# Recognizing HypC with a helical minibinder

The binder covers a surface of the hydrogenase assembly protein HypC that has two parts: a patch of strands and loops near the N-terminus, and a long helix lined with aliphatic and aromatic side chains. All structures and outcomes here are model predictions, and experiments might show different effects on binding.

Target sequence: MCLGIPAKIIEVDRENGVAVVDVFGNKAEVDITLVEDVEPGDYVMVHAGAAIAKVDEEQWKESFEMWKQVLEAVNREYERLYGNQSEA

Starting binder, 69 residues: SNEKLIKLKKEVYEIVKSGKDEDVDKAIEIIREVKEELVEANKNDDPEAGIIALTLLEELIIFLIKKNQ

The predicted pose of the binder on its target:
Amino acid sequence: MCLGIPAKIIEVDRENGVAVVDVFGNKAEVDITLVEDVEPGDYVMVHAGAAIAKVDEEQWKESFEMWKQVLEAVNREYERLYGNQSEA
Amino acid sequence: SNEKLIKLKKEVYEIVKSGKDEDVDKAIEIIREVKEELVEANKNDDPEAGIIALTLLEELIIFLIKKNQ
Repeated sequence: MCLGIPAKIIEVDRENGVAVVDVFGNKAEVDITLVEDVEPGDYVMVHAGAAIAKVDEEQWKESFEMWKQVLEAVNREYERLYGNQSEA
Repeated sequence: SNEKLIKLKKEVYEIVKSGKDEDVDKAIEIIREVKEELVEANKNDDPEAGIIALTLLEELIIFLIKKNQ
């Protein structure tokens, strides 16, 4: 498993060394000073608030699917433990 | 909310620092709260809160992966 969370660059603020990324449909601001020449539409891996690597779309998709499966498994375990409420 | 994120940061720090097996159920519960804060940050167009929530989510997921051996 590749280190970090897969994200997609939405906007870049080079003057401040940050970018807004999309992670699982949510926006987050990340430090981009560790990677070079990111642009909107680029795929990156995020760890501890920073983009730590640029990746191609195939690498991004593999990481995304793995994270999605992990989050779905966690949600199933939550429902098992806390007995929920599917549609209440 | 910022106050809830601060509380969650403390809880996540304690879970990760101690590394105890008994905290697995607590970590699963906190993940739901962290996900709610991530959704809230997105609704409020607050990407700074978003990265805080996302960082906590990552730490909790890594903790659970290590325990799911």

The binder's helix 2 runs from the target's Y78, L81 and Y82 to its N26. Helix 3 crosses from the target's A28 and V30, past I5 and H47, to W67 and V74. Every replacement is in the binder, and each mutant is built on the running best and compared with it.

## Helix 3 across the target's strands and helix

The mutant E58F scores below the starting design. The binder's glutamate lies against the target's I5, H47 and W67 and forms a hydrogen bond to H47. With phenylalanine, the model finds no reliable placement for the binder. The ring cannot make that bond, and its bulk may also be hard to accommodate.

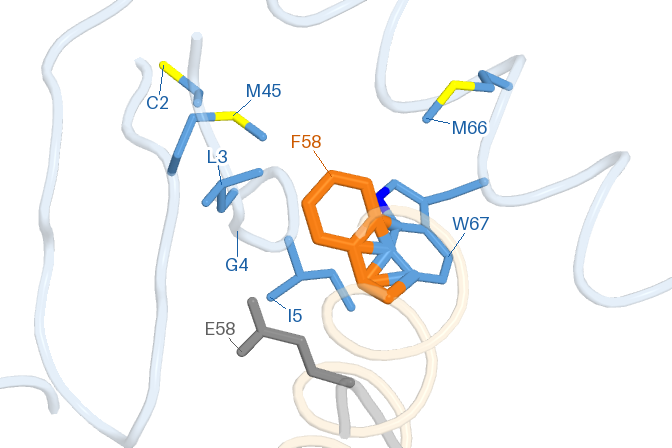
E58F near the target's G4, I5 and W67, with the old side chain in gray, the new one in orange and target residues in blue. Here and below, any dashes link polar atoms that lie close in one sampled model; only those that persist from model to model count as bonds in the text.

I61L scores level with the starting design, which remains the running best. Isoleucine meets the target's W67, V70 and L71. Leucine keeps W67 and L71 but leaves V70, and the binder's E58 loses touch with W67. This hydrophobic patch seems to tolerate a change in branching.

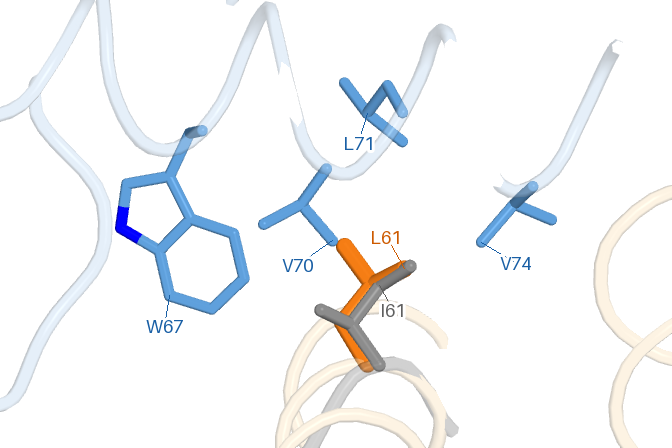
I61L among the target's W67, V70, L71 and V74.

The double mutant P47A/E58L is disfavored by the calculation, and its docking is uncertain. The binder's P47 normally rests on the target's A28 and E29, with a backbone-to-backbone hydrogen bond to the latter. Alanine could loosen that local geometry, while leucine at 58 gives up the bond to the target's H47. Either replacement could be responsible.

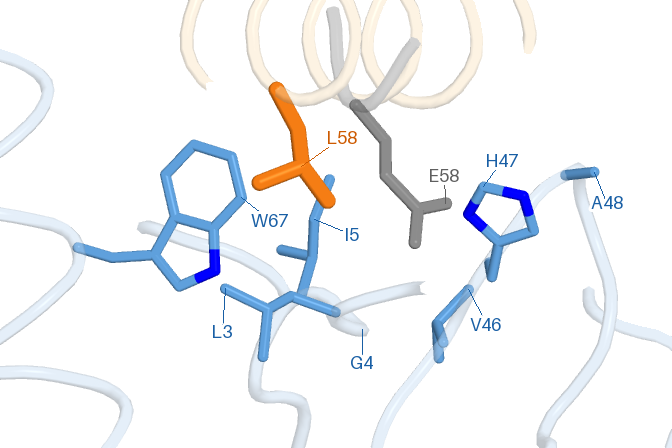
E58L beside the target's I5, H47 and W67.

L64A is less likely to bind, by the model. The leucine covers the target's V74, and with alanine no dependable complex emerges. A methyl group is probably too short to shield the valine.

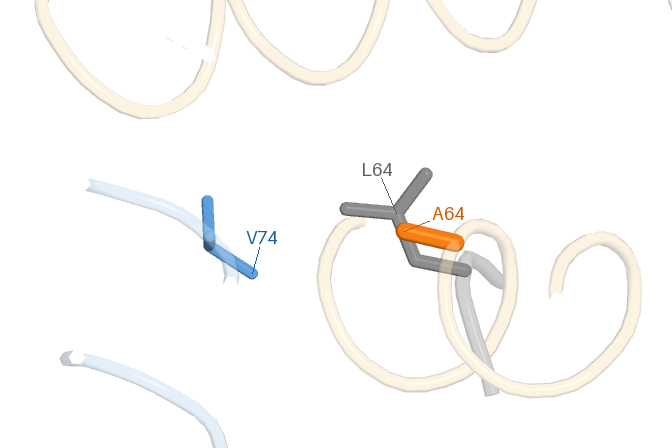
L64A opposite the target's V74.

## The edges of the interface

R32F/N42Q scores below the running best. The binder's R32 lies along the target's Y78 and forms a salt bridge with E79, while its N42 touches the target's N26 and hydrogen-bonds to the backbone of K27. Phenylalanine removes the charge, and glutamine changes the amide's reach. The mutant has no trustworthy pose, and the two effects cannot be separated.

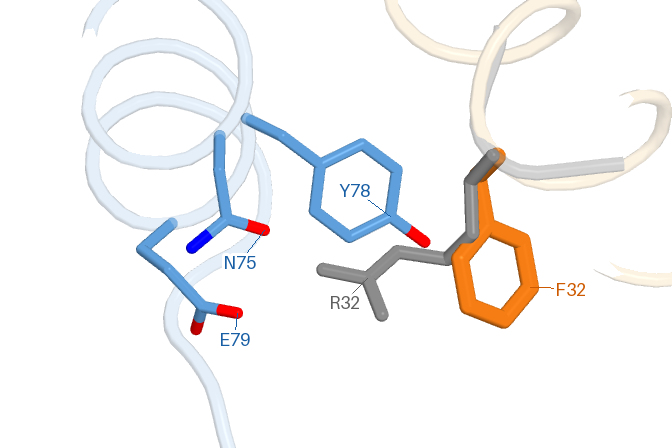
R32F near the target's N75, Y78 and E79, with the variant laid onto the earlier design's pose.

The calculation disfavors G50K. The binder's glycine only grazes the target's K27 and A28, yet lysine leaves the model unsure where the binder sits. Glycine may allow a close approach that a long side chain obstructs, especially a positive one beside the target's own lysine.

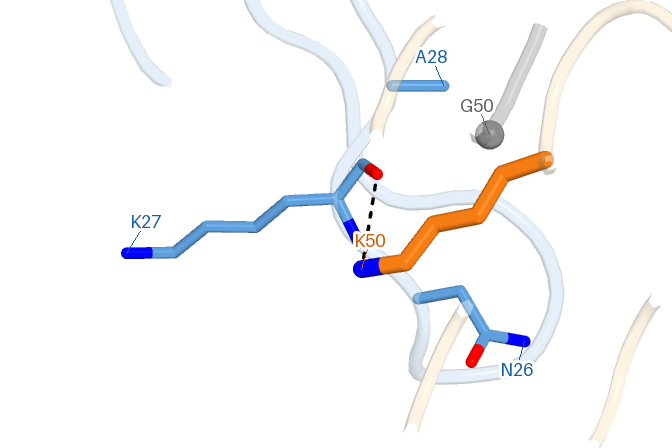
G50K next to the target's N26, K27 and A28.

## Helix 2 and the target's tyrosines

R32K scores above the starting design and becomes the running best. Lysine keeps the contact with the target's Y78 but loses arginine's salt bridge to E79. The contacts do not explain the gain, though they suggest that this bridge is dispensable.

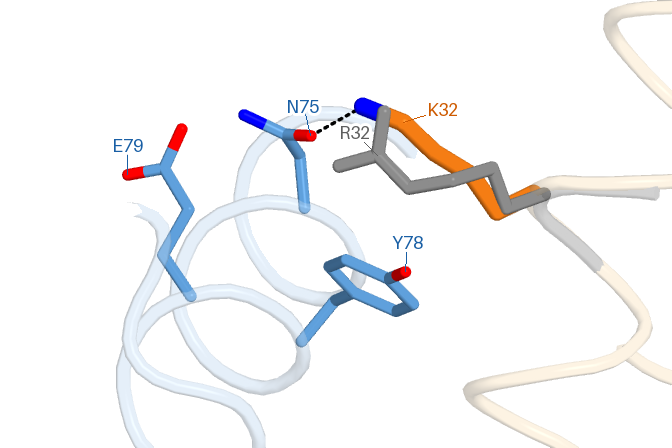
R32K beside the target's N75, Y78 and E79.

The binder replacement E29L is favored by the calculation and is carried forward. In the running best, this glutamate lies against the target's Y78 and Y82, whereas leucine engages only Y82. The benefit plausibly comes from the kind of contact, since a nonpolar side chain can cover an aromatic ring without the cost of stripping water from a carboxylate.

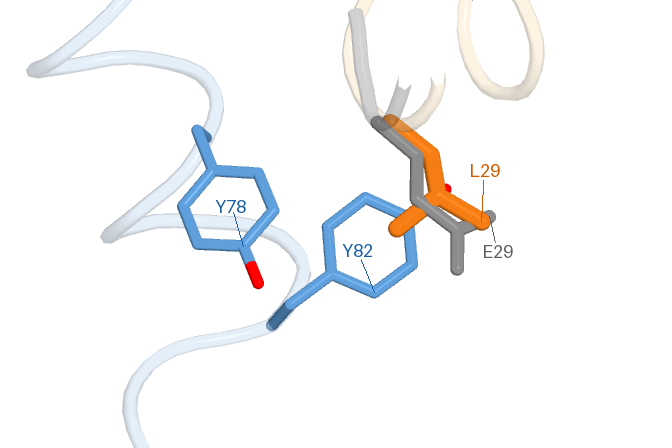
The binder's E29L against the target's Y78 and Y82.

I28A/L54E is far less likely to bind, by the model, and no convincing pose is found. The binder's I28 nestles among the target's E77, Y78 and L81, and its L54 touches the target's V23. Alanine would leave a gap at the first site, and glutamate would bring charge to a nonpolar spot at the second. Both are plausible causes.

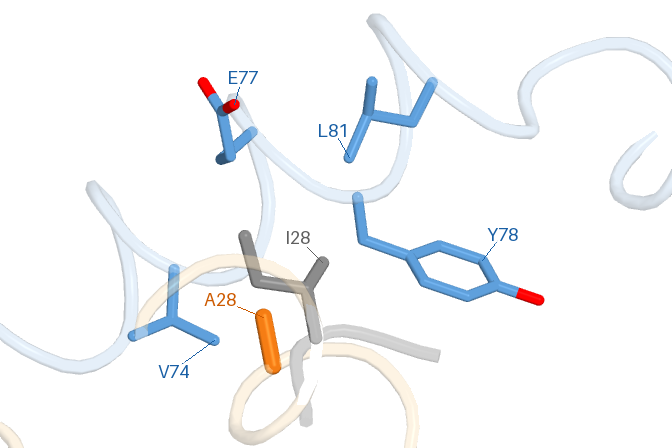
I28A among the target's V74, E77, Y78 and L81.

D25E/L29E scores far below the running best. The longer acid at binder position 25 still touches the target's L81, but the backbone hydrogen bond with Y82 disappears. At 29, the restored glutamate only brushes the target's Y78 and Y82. Undoing the leucine probably contributes, though the share of each replacement is unknown.

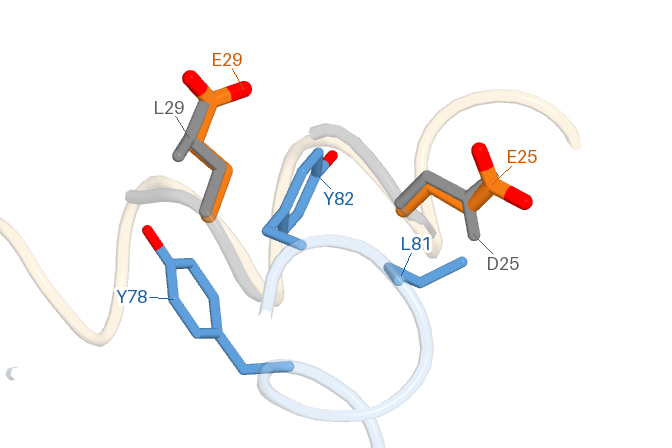
D25E/L29E facing the target's Y78, L81 and Y82.

## The middle of the interface

K35Q is more likely to bind, by the model, and joins the running best. The lysine has no persistent partner, and glutamine just skims the target's L71. Elsewhere, the binder's K32 gains a hydrogen bond to the target's N75 and its L54 reaches the target's F24, although its D25 moves near the like-charged target E77. Removing a charge beside a hydrophobic surface may let the helices settle differently.

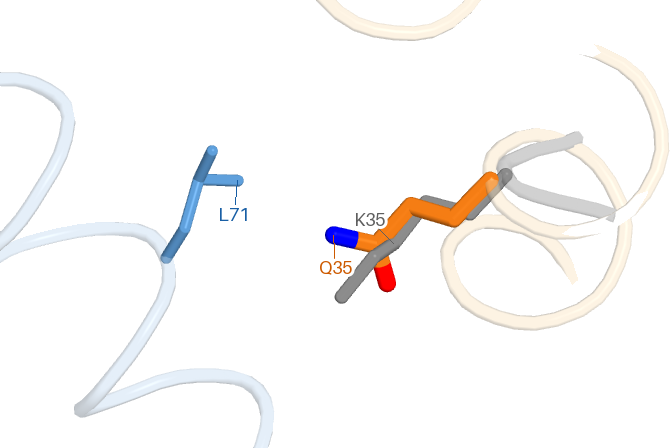
K35Q near the target's L71.

The calculation favors I31V/L38M, and both replacements are kept. Valine preserves the contact with the target's V74, and methionine the one with N26. Around them, the binder's I51 picks up the target's E29 and its L64 picks up V74, while its L54 leaves F24 and its L57 leaves L71. The binder's D25 also draws away from the target's E77. The gain may reflect this general resettling and cannot be assigned to either replacement.

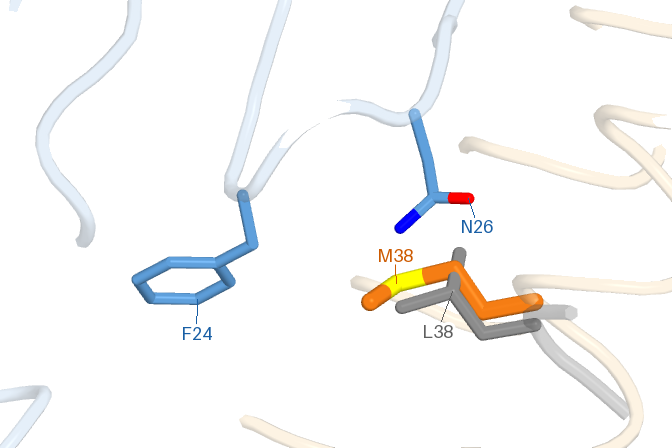
L38M beside the target's F24 and N26.

N68Q scores about the same as the running best and is not retained. Neither amide holds a lasting contact with the target, so a neutral result is unsurprising. The binder's L57 regains the target's L71, with no evident benefit.

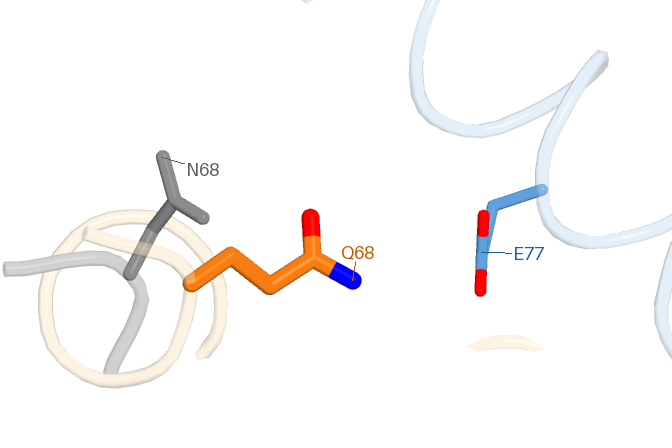
N68Q and the target's E77.

K32R/L54A scores above the running best and takes its place. Arginine keeps lysine's contacts with the target's N75 and Y78 and restores the salt bridge to E79. Alanine only lightly meets the target's I5 and V23, which leucine covered. Meanwhile the binder's M38 reaches the target's V23, its L57 reaches F24 and its L29 reaches Y78. The smaller residue may make room for its neighbors. Since lysine earlier outscored arginine, the bridge alone is a doubtful explanation.

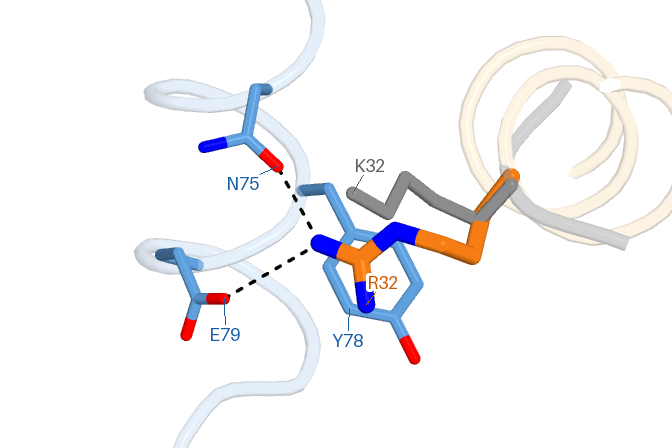
K32R with the target's N75, Y78 and E79.

L57A is far less likely to bind, by the model. Leucine sits against the target's F24 and W67, and alanine holds neither. The loss spreads, as the binder's I28, M38 and I62 let go of the target's V74, V23 and M1, respectively. This leucine appears to be a central hydrophobic anchor that keeps both binder helices seated.

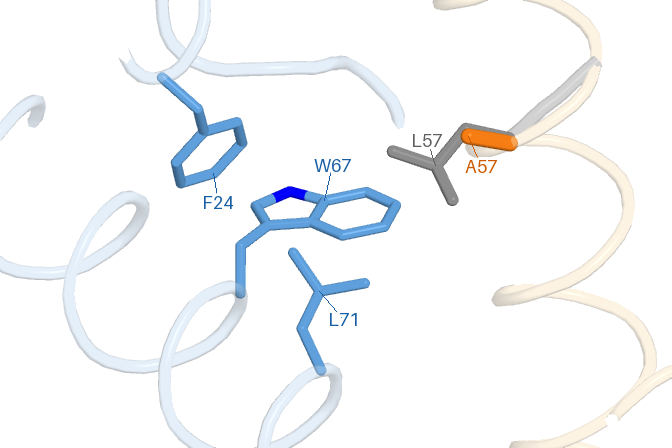
L57A among the target's F24, W67 and L71.

## Polar partners on the target's helix and N-terminus

R32H is neither favored nor disfavored by the calculation, so arginine stays. Histidine remains against the target's Y78 but gives up the hydrogen bond to N75 and the salt bridge to E79. The binder's L29 also slips off Y78. Those polar links apparently add little, perhaps because water competes well for them.

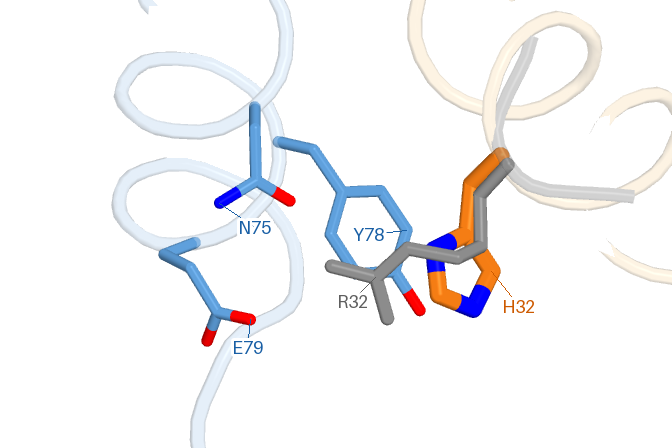
R32H alongside the target's N75, Y78 and E79.

I62E scores on a par with the running best and is not adopted. Isoleucine touches the target's M1 and L3. Glutamate leaves M1, stays against L3 and adds a hydrogen bond to the L3 backbone. The new bond may roughly offset the lost nonpolar contact.

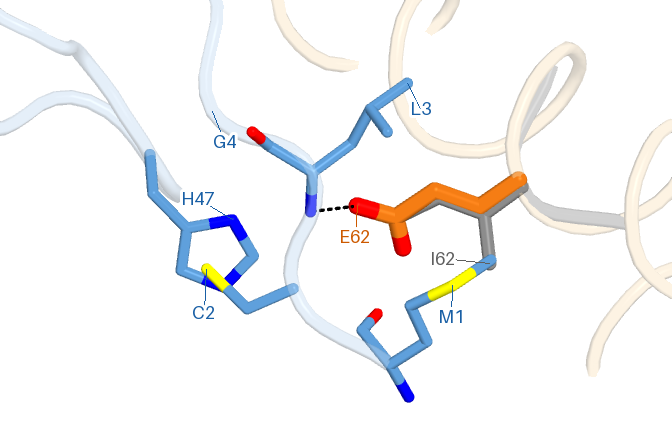
I62E near the target's M1, C2 and L3.

P47L/E58M is strongly disfavored by the calculation. Leucine at 47 still touches the target's K27 and E29 but loses A28 and the backbone hydrogen bond to E29. Methionine keeps glutamate's contacts with the target's I5, H47 and W67, but cannot replace its hydrogen bonds to H47 and the G4 backbone. The binder's M38, L57 and I62 also part from the target's V23, W67 and M1, respectively. Filling these sites seems insufficient without their hydrogen bonds, though neither replacement is isolated.

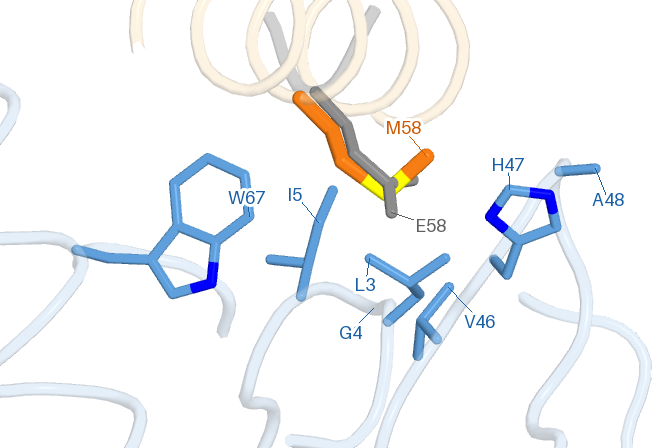
E58M beside the target's G4, I5, H47 and W67.

## The whole complex

The best design overall is the one obtained with K32R/L54A. It differs from the start by E29L/I31V/K35Q/L38M/L54A, with position 32 back at arginine. It scores far above the starting design, and its interface is predicted with confidence.

Final binder: SNEKLIKLKKEVYEIVKSGKDEDVDKAILIVREVQEEMVEANKNDDPEAGIIAATLLEELIIFLIKKNQ

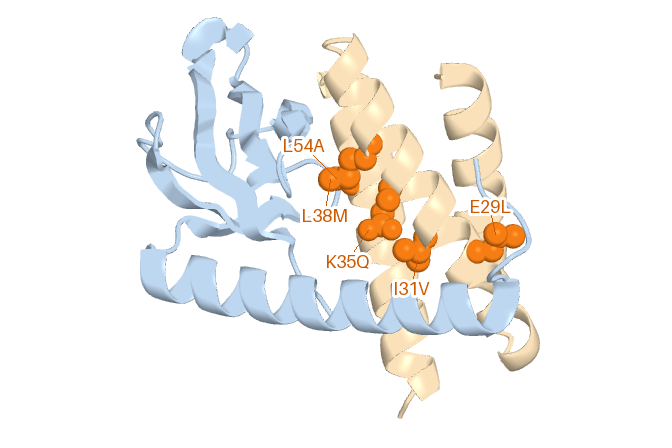
The final complex, with the target in pale blue, the binder in pale orange and the side chains that differ from the start as orange spheres.

## What HypC asks of a binder

The predictions favor substantial hydrophobic side chains along the target's helix: binder L57 against F24 and W67, L64 against V74, isoleucine or leucine at 61 against W67 and L71, and leucine at 29 over the tyrosines. Binder I28 belongs to the same strip, though it was changed only in a pair. Valine at 31, methionine at 38 and alanine at 54 are favored in the combinations tried, so more bulk does not always help.

Among polar features, the model prefers glutamate at binder position 58, where it can hydrogen-bond to the target's H47 and G4 backbone, and neutral glutamine over lysine at 35. The binder's D25, N42 and P47 are involved in hydrogen bonds with the target's backbone and are prudent to keep, although the evidence comes from double mutants. There is more freedom at 62 and 68, and at 32, where arginine, lysine and histidine all lie against the target's Y78.

The calculations argue against shrinking binder position 57 or 64 to alanine, putting a nonpolar residue at 58, returning glutamate to 29, or crowding the target's K27 and A28 with lysine in place of the binder's G50.